The target is an acyl carrier protein from an Anaerolineae bacterium.

Target sequence: MHISVPTTPFSLNQIVLWLTKVIAKEQQVAFSQIDSEAPFAELGLDSMSAVTLSGDLGTALNIELPPTLFWDCPNIVALARYLSEAVGVRTLQPH

Starting binder, a nanobody numbered sequentially along its chain: EVQLVESGGGLVQAGGSLRLSCVASGIKISDHELAWYRQPPGNERDWVATIYEDYELYADSVKGRFTVSRDNAKNTLYLQMNSLEPEDTATYYCWDGDSEIWGQGTLVTVSS

Structure prediction before any mutation:
Amino acid sequence: MHISVPTTPFSLNQIVLWLTKVIAKEQQVAFSQIDSEAPFAELGLDSMSAVTLSGDLGTALNIELPPTLFWDCPNIVALARYLSEAVGVRTLQPH
Amino acid sequence: EVQLVESGGGLVQAGGSLRLSCVASGIKISDHELAWYRQPPGNERDWVATIYEDYELYADSVKGRFTVSRDNAKNTLYLQMNSLEPEDTATYYCWDGDSEIWGQGTLVTVSS
């Protein structure tokens, strides 16, 4: 799955929006059905998809992410917080 | 041809209000991620607000004063700006995240 890097500033709320869109597309469900505080397992994300997405996110953000990312961060909000700290807000500013 | 055209900018006294419009042509903006940015004179372009479906996000500097909205039937994005301050002086741009197209901007000047 190709993941586009957002062109908006990467504040926590913007990362939550972006990840929610990524997960909704991956699971082929409506964006409004995703609870960003629900555990990834409840969102239907299986182990293979989780490892694949961690790699795809790392490639898109041009950083190294652990293959355990979706276990280390139990939900979208936690993952957004991790990525905000790992990437820094300014690295995703629009061109 | 695909275009975003901003309008509604102008000169306003501090404490005043303006409503900006951004009309899209050549594309439908239904279900798109849409945003407003602004570029103060001599500065970088800064994010202002984003709307996607029922989600509205705001920069801390405008939260509570600005409201982003859209009318899908008119293919138009809006920015309602209240309690304007001189620091809000900038060229305001709309942006469509799905097509990655920018408008040409509308100048807002807030006098003290």
């Amino acid at each position: 799955m190709h993941i586009s890097v957002p062109t908006t500033p990467f504040s926590l709320n913007q990362i939550v929006l972006w990840l929610t869109k990524v997960i909704a597309k991956e699971q082929q469900v409506a964006f409004s059905q995703i609870d960003s505080e629900a555990p990834f397992a409840e969102l239907g994300l299986d182990s293979m998809s989780a490892v694949t997405l961690s790699g795809d996110l790392g490639t898109a953000l041009n950083i190294e992410l652990p293959p355990t990312l979706f276990w280390d961060c139990p939900n979208i909000v936690a993952l957004a917080r991790y990525l905000s700290e790992a990437v820094g807000v300014r690295t995703l500013q629009p061109h | 041809e695909v275009q975003l055209v901003e309008s509604g900018g102008g000169l306003v006294q501090a404490g005043g209000s303006l409503r900006l419009s951004c009309v899209a042509s050549g594309i439908k903006i239904s279900d798109h991620e849409l945003a407003w940015y602004r570029q103060p004179p001599g500065n970088e372009r800064d994010w202002v607000a984003t709307i996607y479906e029922d989600y509205e996000l705001y920069a801390d500097s405008v939260k509570g004063r600005f409201t982003v909205s859209r009318d899908n039937a008119k293919n138009t994005l809006y920015l309602q700006m209240n309690s304007l301050e001189p620091e809000d002086t900038a060229t305001y741009y709309c942006w469509d995240g799905d097509s990655e197209i920018w408008g040409q901007g509308t100048l807002v000047t807030v006098s003290s």

Every structure and every effect on binding described here comes from computation, not from an experiment.

In your opinion, does changing the binder's glutamate 33 to glutamine, glutamate 53 to tryptophan and tyrosine 55 to isoleucine push affinity up or down?

Prediction: Down. In the starting design, Glu33 in the CDR1 loop forms a salt bridge with the target's Lys21, while Glu53 and Tyr55 in CDR2 rest against the target's Phe31. The variant has no reliable bound structure, so the cause is unclear. The starting design remains the current lead.

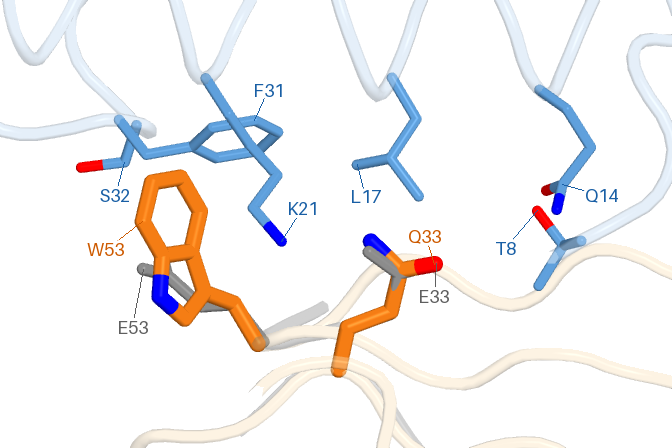
Glutamate 33 to glutamine and glutamate 53 to tryptophan, laid onto the earlier pose near the target's Lys21 and Phe31, with old side chains gray, new ones orange and target residues blue. Here and below, any dashes link polar atoms that lie close in one sampled model; a bond that most other predictions lack is treated as absent in the text.

Consider glutamate 53 to valine with tryptophan 95 to threonine. Worth it?

Prediction: Probably not; binding should fall. Glu53 touches the target's Phe31, and Trp95 in CDR3 lies against the target's Thr7 and Thr8. Smaller side chains may cover less of these surfaces, but the variant's placement is too uncertain to tell.

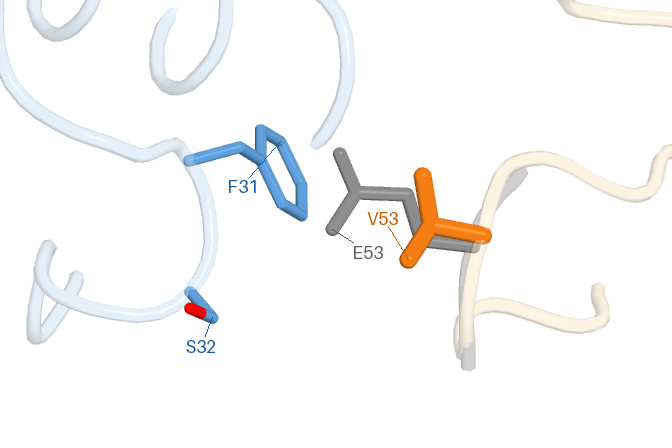
Glutamate 53 to valine, laid onto the earlier pose near the target's Phe31 and Ser32.

Would changing glycine 97 to glutamine give weaker or stronger binding than the current lead?

Prediction: Stronger, most likely. Gly97 in CDR3 makes no lasting contact. Glutamine hydrogen bonds to the backbone of the target's Val5 and Thr7, and to the Thr7 side chain. Loops often leave backbone groups exposed, which may be why an amide suits this spot. The binder's Asp98 also gains a salt bridge with the target's Lys21, though Tyr37 and Trp95 give up some packing. This variant becomes the current lead.

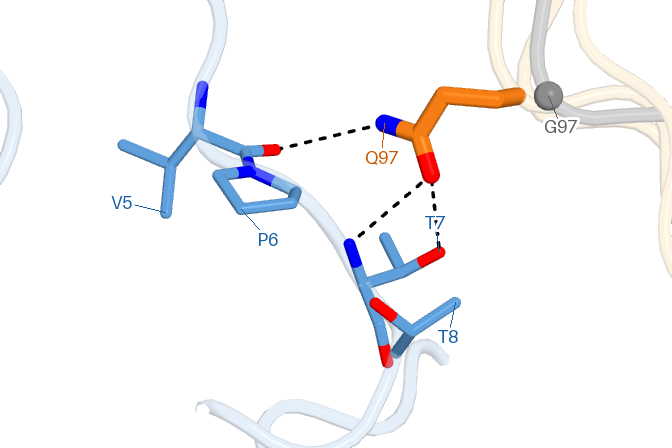
Glycine 97 to glutamine, with the target's Val5, Pro6, Thr7 and Thr8.

Which way do you think glutamate 33 to methionine and tyrosine 52 to methionine move affinity?

Prediction: Up. Position 33 trades its salt bridge with the target's Lys21 for packing against the target's Trp18. Met52 in CDR2 keeps the tyrosine's contacts with the target's Lys21 and Phe31 but leaves Leu17. Flexible, nonpolar side chains plausibly suit this largely hydrophobic helical surface, though neither change is tested alone.

Elsewhere, the backbone of the binder's Asp31 bonds to the target's Lys21, Glu100 settles against the target's Ser4, and Gln97 loses its bond to the target's Thr7 side chain. Both methionines join the current lead.

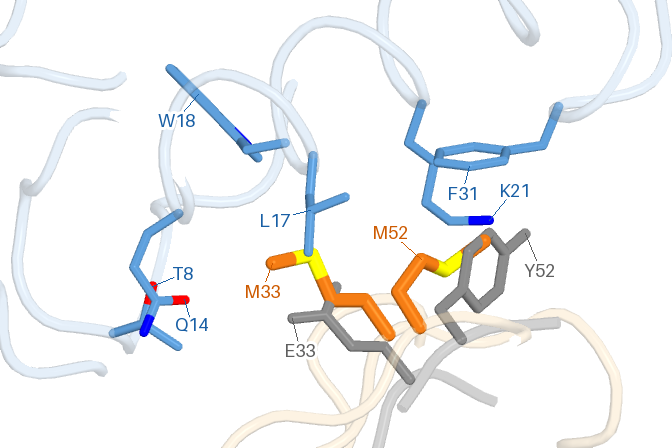
Tyrosine 52 to methionine and glutamate 33 to methionine, with the target's Leu17, Trp18, Lys21 and Phe31.

Is glutamate 100 to aspartate worth making?

Prediction: Probably not; a loss of binding is expected. Glu100 in CDR3 both hydrogen bonds to and presses against the target's Ser4. Aspartate has the same charge but is one carbon shorter and only grazes that serine, suggesting that reach matters in this pose. The binder's Tyr37 also loses a bond to the target's Thr8 backbone, while Trp95 gains some packing.

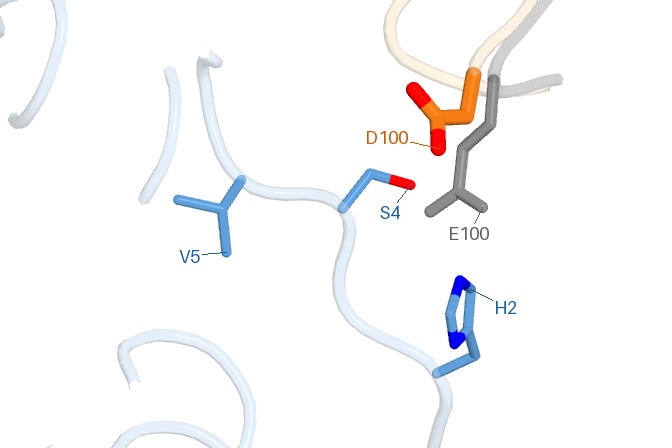
Glutamate 100 to aspartate, with the target's His2, Ser4 and Val5.

Would a variant with aspartate 31 to glutamate, tyrosine 55 to arginine and glutamate 100 to aspartate bind more weakly or more strongly?

Prediction: More weakly, most likely. The binder's position 31 keeps its backbone bond to the target's Lys21. Arg55 lies on the target's Leu17 and Phe31, as tyrosine does, and adds a hydrogen bond to the target's Ile34 backbone. Asp100 again gives up the bond to the target's Ser4, which may contribute to the decline.

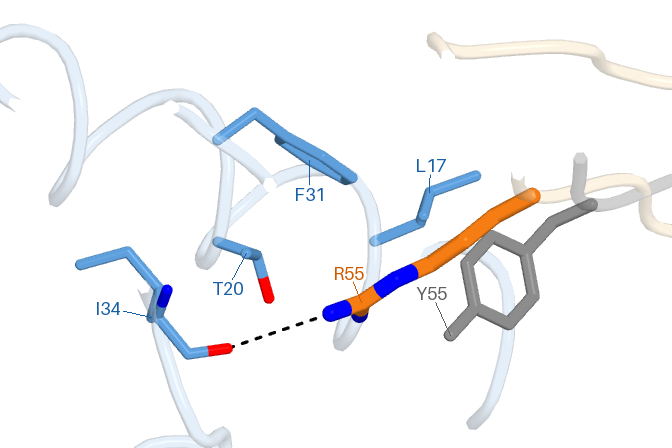
Tyrosine 55 to arginine, with the target's Leu17, Phe31 and Ile34.

What is your view of tyrosine 55 to phenylalanine with leucine 57 to phenylalanine: affinity up or down?

Prediction: Down, by a lot. In the current lead, Tyr55 covers the target's Leu17 and Phe31, and Leu57 in CDR2 nestles against the target's Asn13, Gln14 and Leu17. A rigid ring may fit poorly in the leucine's place, but no dependable complex emerges to separate the two changes.

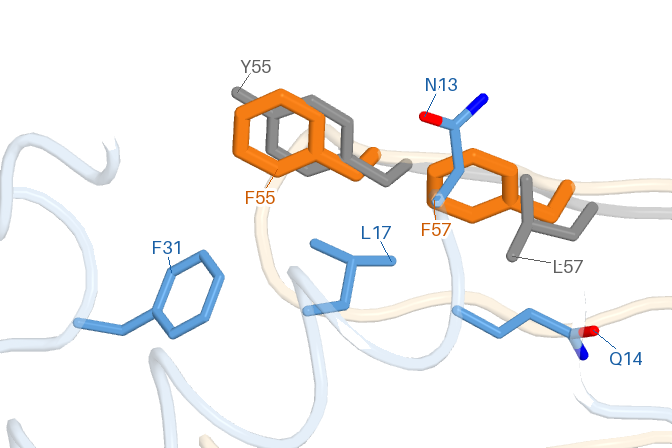
Leucine 57 to phenylalanine and tyrosine 55 to phenylalanine, with the target's Asn13, Gln14, Leu17 and Phe31.

Take tyrosine 55 to arginine, glutamine 97 to aspartate and glutamate 100 to asparagine. Worth a try?

Prediction: Probably not; binding is expected to drop. Arg55 again reaches the target's Ile34 backbone. Asp97 forms a salt bridge with the target's Lys21 in place of glutamine's hydrogen bonds to the target's Ser4 and Thr7, and Asn100 only brushes that loop. The binder shifts, and its Asp31 loses the bond to the target's Lys21. The new charge pair seems not to repay these losses.

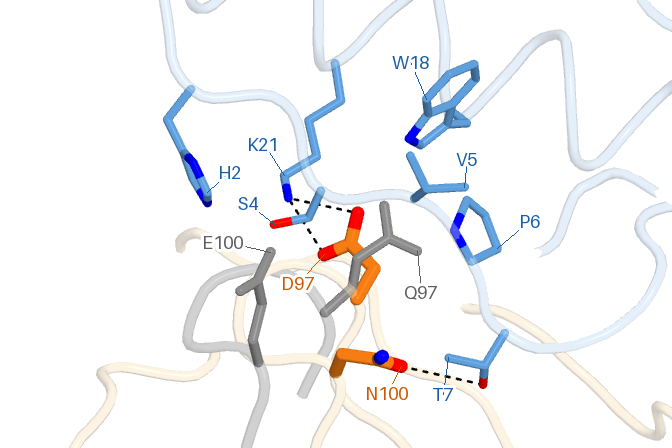
Glutamine 97 to aspartate and glutamate 100 to asparagine, with the target's Ser4, Val5, Thr7 and Lys21.

Would glutamate 100 to serine bind the target more weakly than the current lead, or more strongly?

Prediction: Much more weakly, most likely. Serine is short and uncharged, and may be unable to replace glutamate's contact with the target's Ser4. That is an inference, since the variant finds no convincing position on the target.

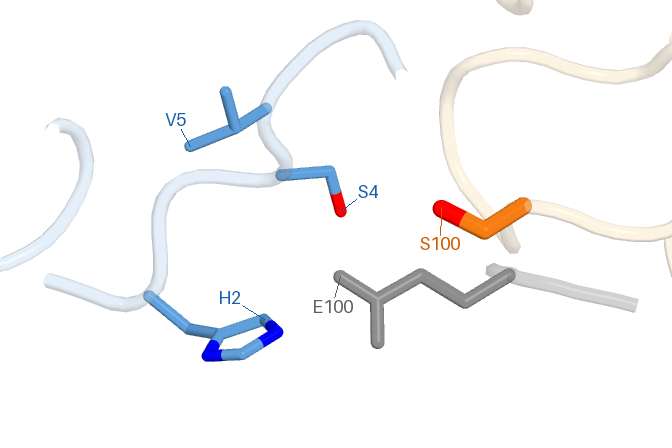
Glutamate 100 to serine, with the target's His2, Ser4 and Val5.

Do you expect leucine 57 to tyrosine with tryptophan 95 to tyrosine to raise or lower affinity?

Prediction: Lower it sharply. This step alters two separate contact points: Leu57 against the target's helix at Asn13, Gln14 and Leu17, and Trp95, which packs against and hydrogen bonds to the target's Thr7. With no trustworthy bound structure, either change could be responsible.

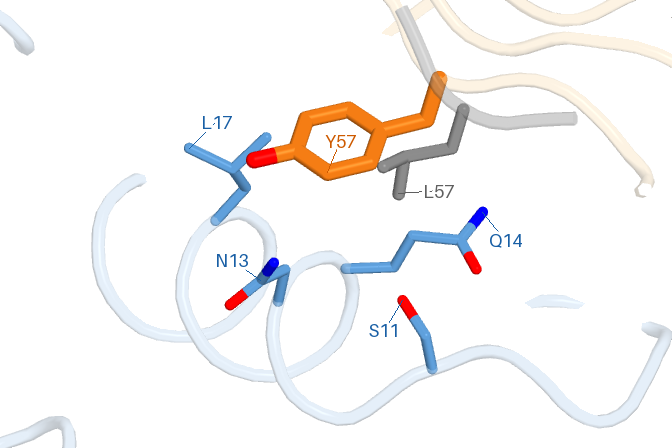
Leucine 57 to tyrosine, with the target's Asn13, Gln14 and Leu17.

How about leucine 57 to methionine by itself? Does it pay?

Prediction: Probably not; binding should fall steeply. Methionine is nonpolar and close to leucine in size, yet the complex can no longer be modelled with confidence. This suggests that the patch at the target's Asn13, Gln14 and Leu17 favors leucine's compact, branched shape, and that hydrophobicity alone is not enough.

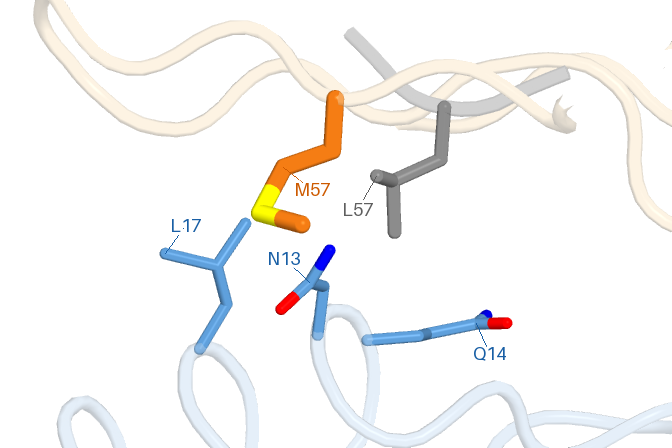
Leucine 57 to methionine, with the target's Asn13, Gln14 and Leu17.

Would tyrosine 55 to phenylalanine, aspartate 98 to tyrosine and glutamate 100 to lysine together weaken or strengthen binding?

Prediction: Weaken it greatly, most likely. The changes remove the hydroxyl from the ring lying on the target's Phe31, take away Asp98's salt bridge with the target's Lys21, and reverse the charge beside the target's Ser4. Losing two acids near a target lysine could be costly, but the variant's pose is too uncertain to confirm it.

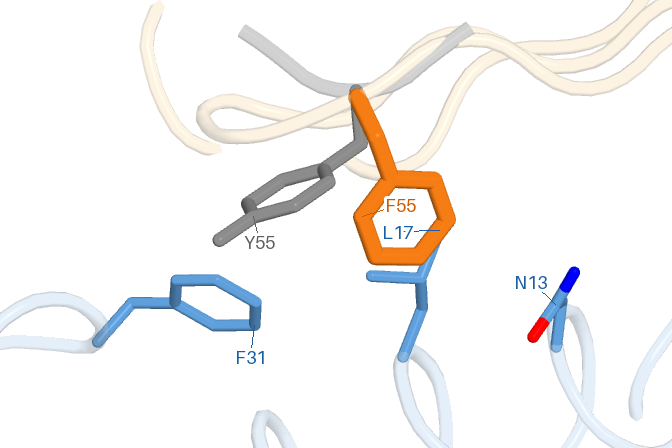
Tyrosine 55 to phenylalanine, laid onto the earlier pose near the target's Asn13, Leu17 and Phe31.

In your judgment, does aspartate 31 to glutamate alone send affinity up or down?

Prediction: Down. This CDR1 residue bonds to the target's Lys21 through its backbone both before and after the change, so the contacts do not explain the loss.

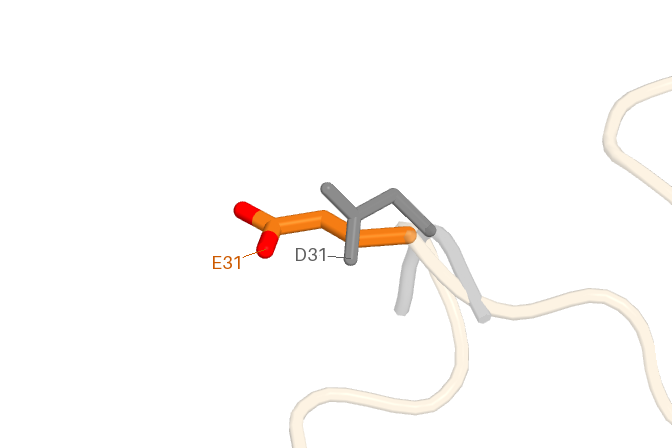
Aspartate 31 to glutamate, with no target residue close enough to be drawn.

Suppose we change tyrosine 55 to isoleucine, leucine 57 to serine and glutamate 100 to glutamine. Worth it?

Prediction: Probably not; a large loss of binding is expected. Both CDR2 side chains around the target's Leu17 shrink, and the residue facing the target's Ser4 loses its charge. No credible complex results. This fits the apparent need for leucine at 57, without isolating it.

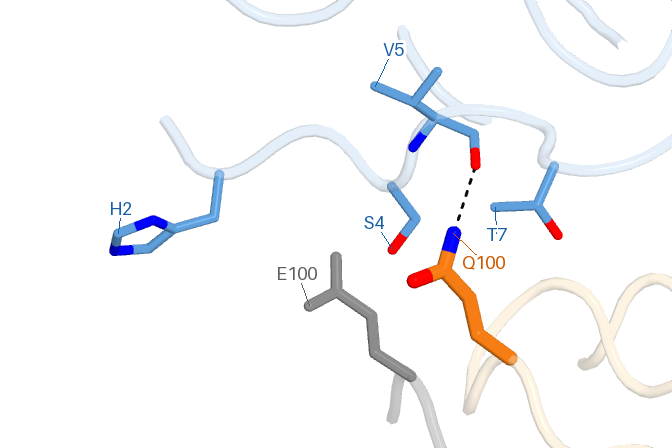
Glutamate 100 to glutamine, with the target's His2, Ser4, Val5 and Thr7.

Would the variant with aspartate 31 to glutamine be a weaker or a stronger binder?

Prediction: Weaker, most likely. The backbone bond to the target's Lys21 survives again. Both longer side chains, charged and neutral, fare worse than aspartate in this background. Aspartate may help shape CDR1, but the contacts offer no explanation.

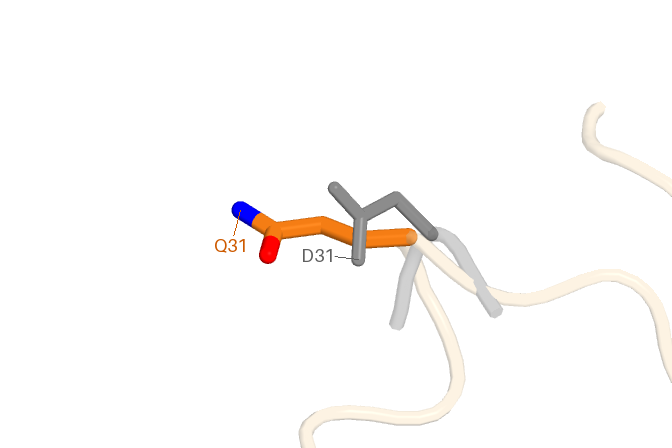
Aspartate 31 to glutamine, with no target residue close enough to be drawn.

Where do you think tyrosine 55 to arginine, serine 99 to asparagine and glutamate 100 to aspartate take affinity: up or down?

Prediction: Up, by a lot. Arg55 keeps tyrosine's packing on the target's Leu17 and Phe31. Position 99 in CDR3 has no stable contact before or after, and Asp100 only skims the target's Ser4. The binder shifts, however, so that Met33 gains contact with the target's Lys21, Met52 with its Leu17 and Trp95 with its Ser4. In the framework, Tyr37 loses its bond to the target's Thr8 backbone and Trp47 leaves the target's Pro9.

The new seating may explain the gain. Arg55 and Asp100 both appear in earlier variants that fare worse, but Asn99 is never tested alone, so the credit belongs to the combination. All three enter the current lead.

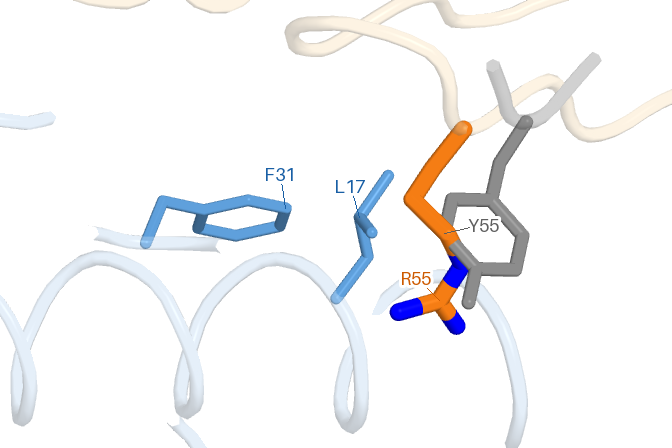
Tyrosine 55 to arginine, with the target's Leu17 and Phe31.

Are lysine 28 to threonine, histidine 32 to aspartate and glutamate 56 to isoleucine worth adding?

Prediction: Not for binding; little difference is expected. Positions 28 in CDR1 and 56 in CDR2 make no consistent contact, and the binder's position 32 only grazes the target's Lys21 either way. New contacts from Thr50 to the target's Leu17 and from Asp98 to the target's Lys25 bring no clear benefit. The current lead stays.

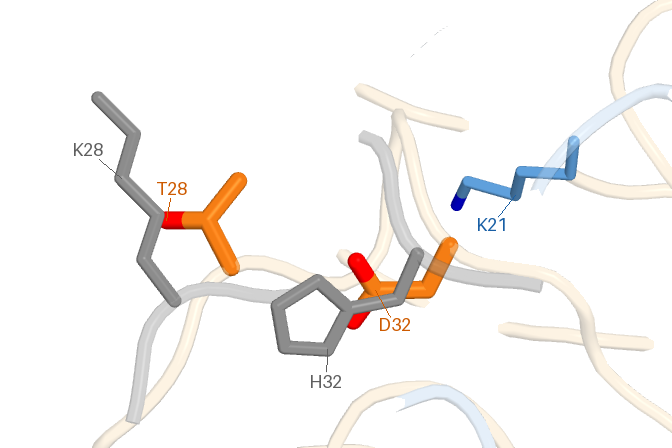
Histidine 32 to aspartate and lysine 28 to threonine, with the target's Lys21.

Would aspartate 31 to glutamate, histidine 32 to aspartate and glutamate 56 to isoleucine give weaker or stronger binding than the current lead?

Prediction: Probably neither; roughly equal. The binder's Glu31 keeps the backbone bond to the target's Lys21, Asp32 stays at the fringe, and Ile56 finds no partner. The earlier cost of Glu31 is not apparent here, so it may depend on the surrounding sequence.

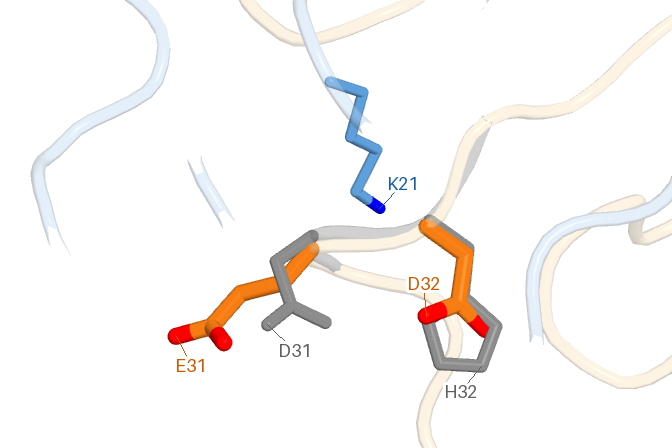
Aspartate 31 to glutamate and histidine 32 to aspartate, with the target's Lys21.

The best design overall is the current lead, carrying Met33, Met52, Arg55, Gln97, Asn99 and Asp100. It is predicted to bind far better than the starting nanobody, with a confidently modelled interface.

Final sequence: EVQLVESGGGLVQAGGSLRLSCVASGIKISDHMLAWYRQPPGNERDWVATIMEDRELYADSVKGRFTVSRDNAKNTLYLQMNSLEPEDTATYYCWDQDNDIWGQGTLVTVSS

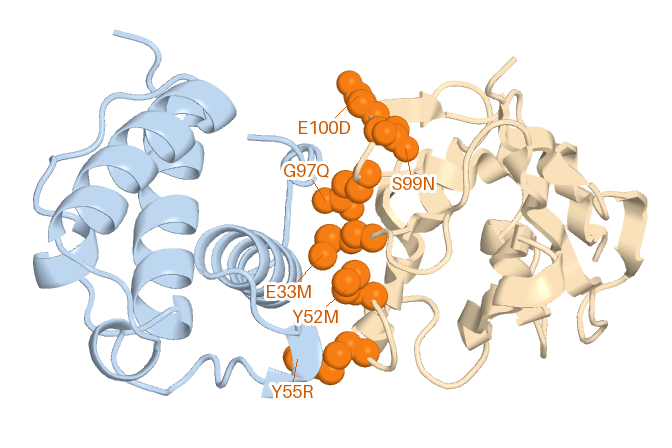
The whole final complex, with the target pale blue, the binder pale orange and the side chains that differ from the start as orange spheres.

For this target, the predictions favor a binder that covers two surfaces. On the helical face around the target's Leu17, Trp18, Lys21 and Phe31, they favor flexible side chains with long nonpolar stretches, here Met33, Met52 and Arg55, alongside a branched Leu57 against the target's Asn13, Gln14 and Leu17. The target's Lys21 also takes a salt bridge from Asp98 and a hydrogen bond from the backbone of the binder's Asp31. Along the target's loop from Ser4 to Thr7, they favor aromatic packing from Trp95 and Tyr37, and a glutamine at 97 among the backbone hydrogen bonds.

The predictions argue most clearly against replacing Leu57, even with methionine. Variants that replace Trp95 or Asp98 also fare worse, though always with other changes present. Position 100 does best with an acid: glutamate in the earlier pose, with aspartate succeeding only alongside Arg55 and Asn99. Changes at the binder's outlying positions 28, 32 and 56 offer no predicted gain in the combinations tried.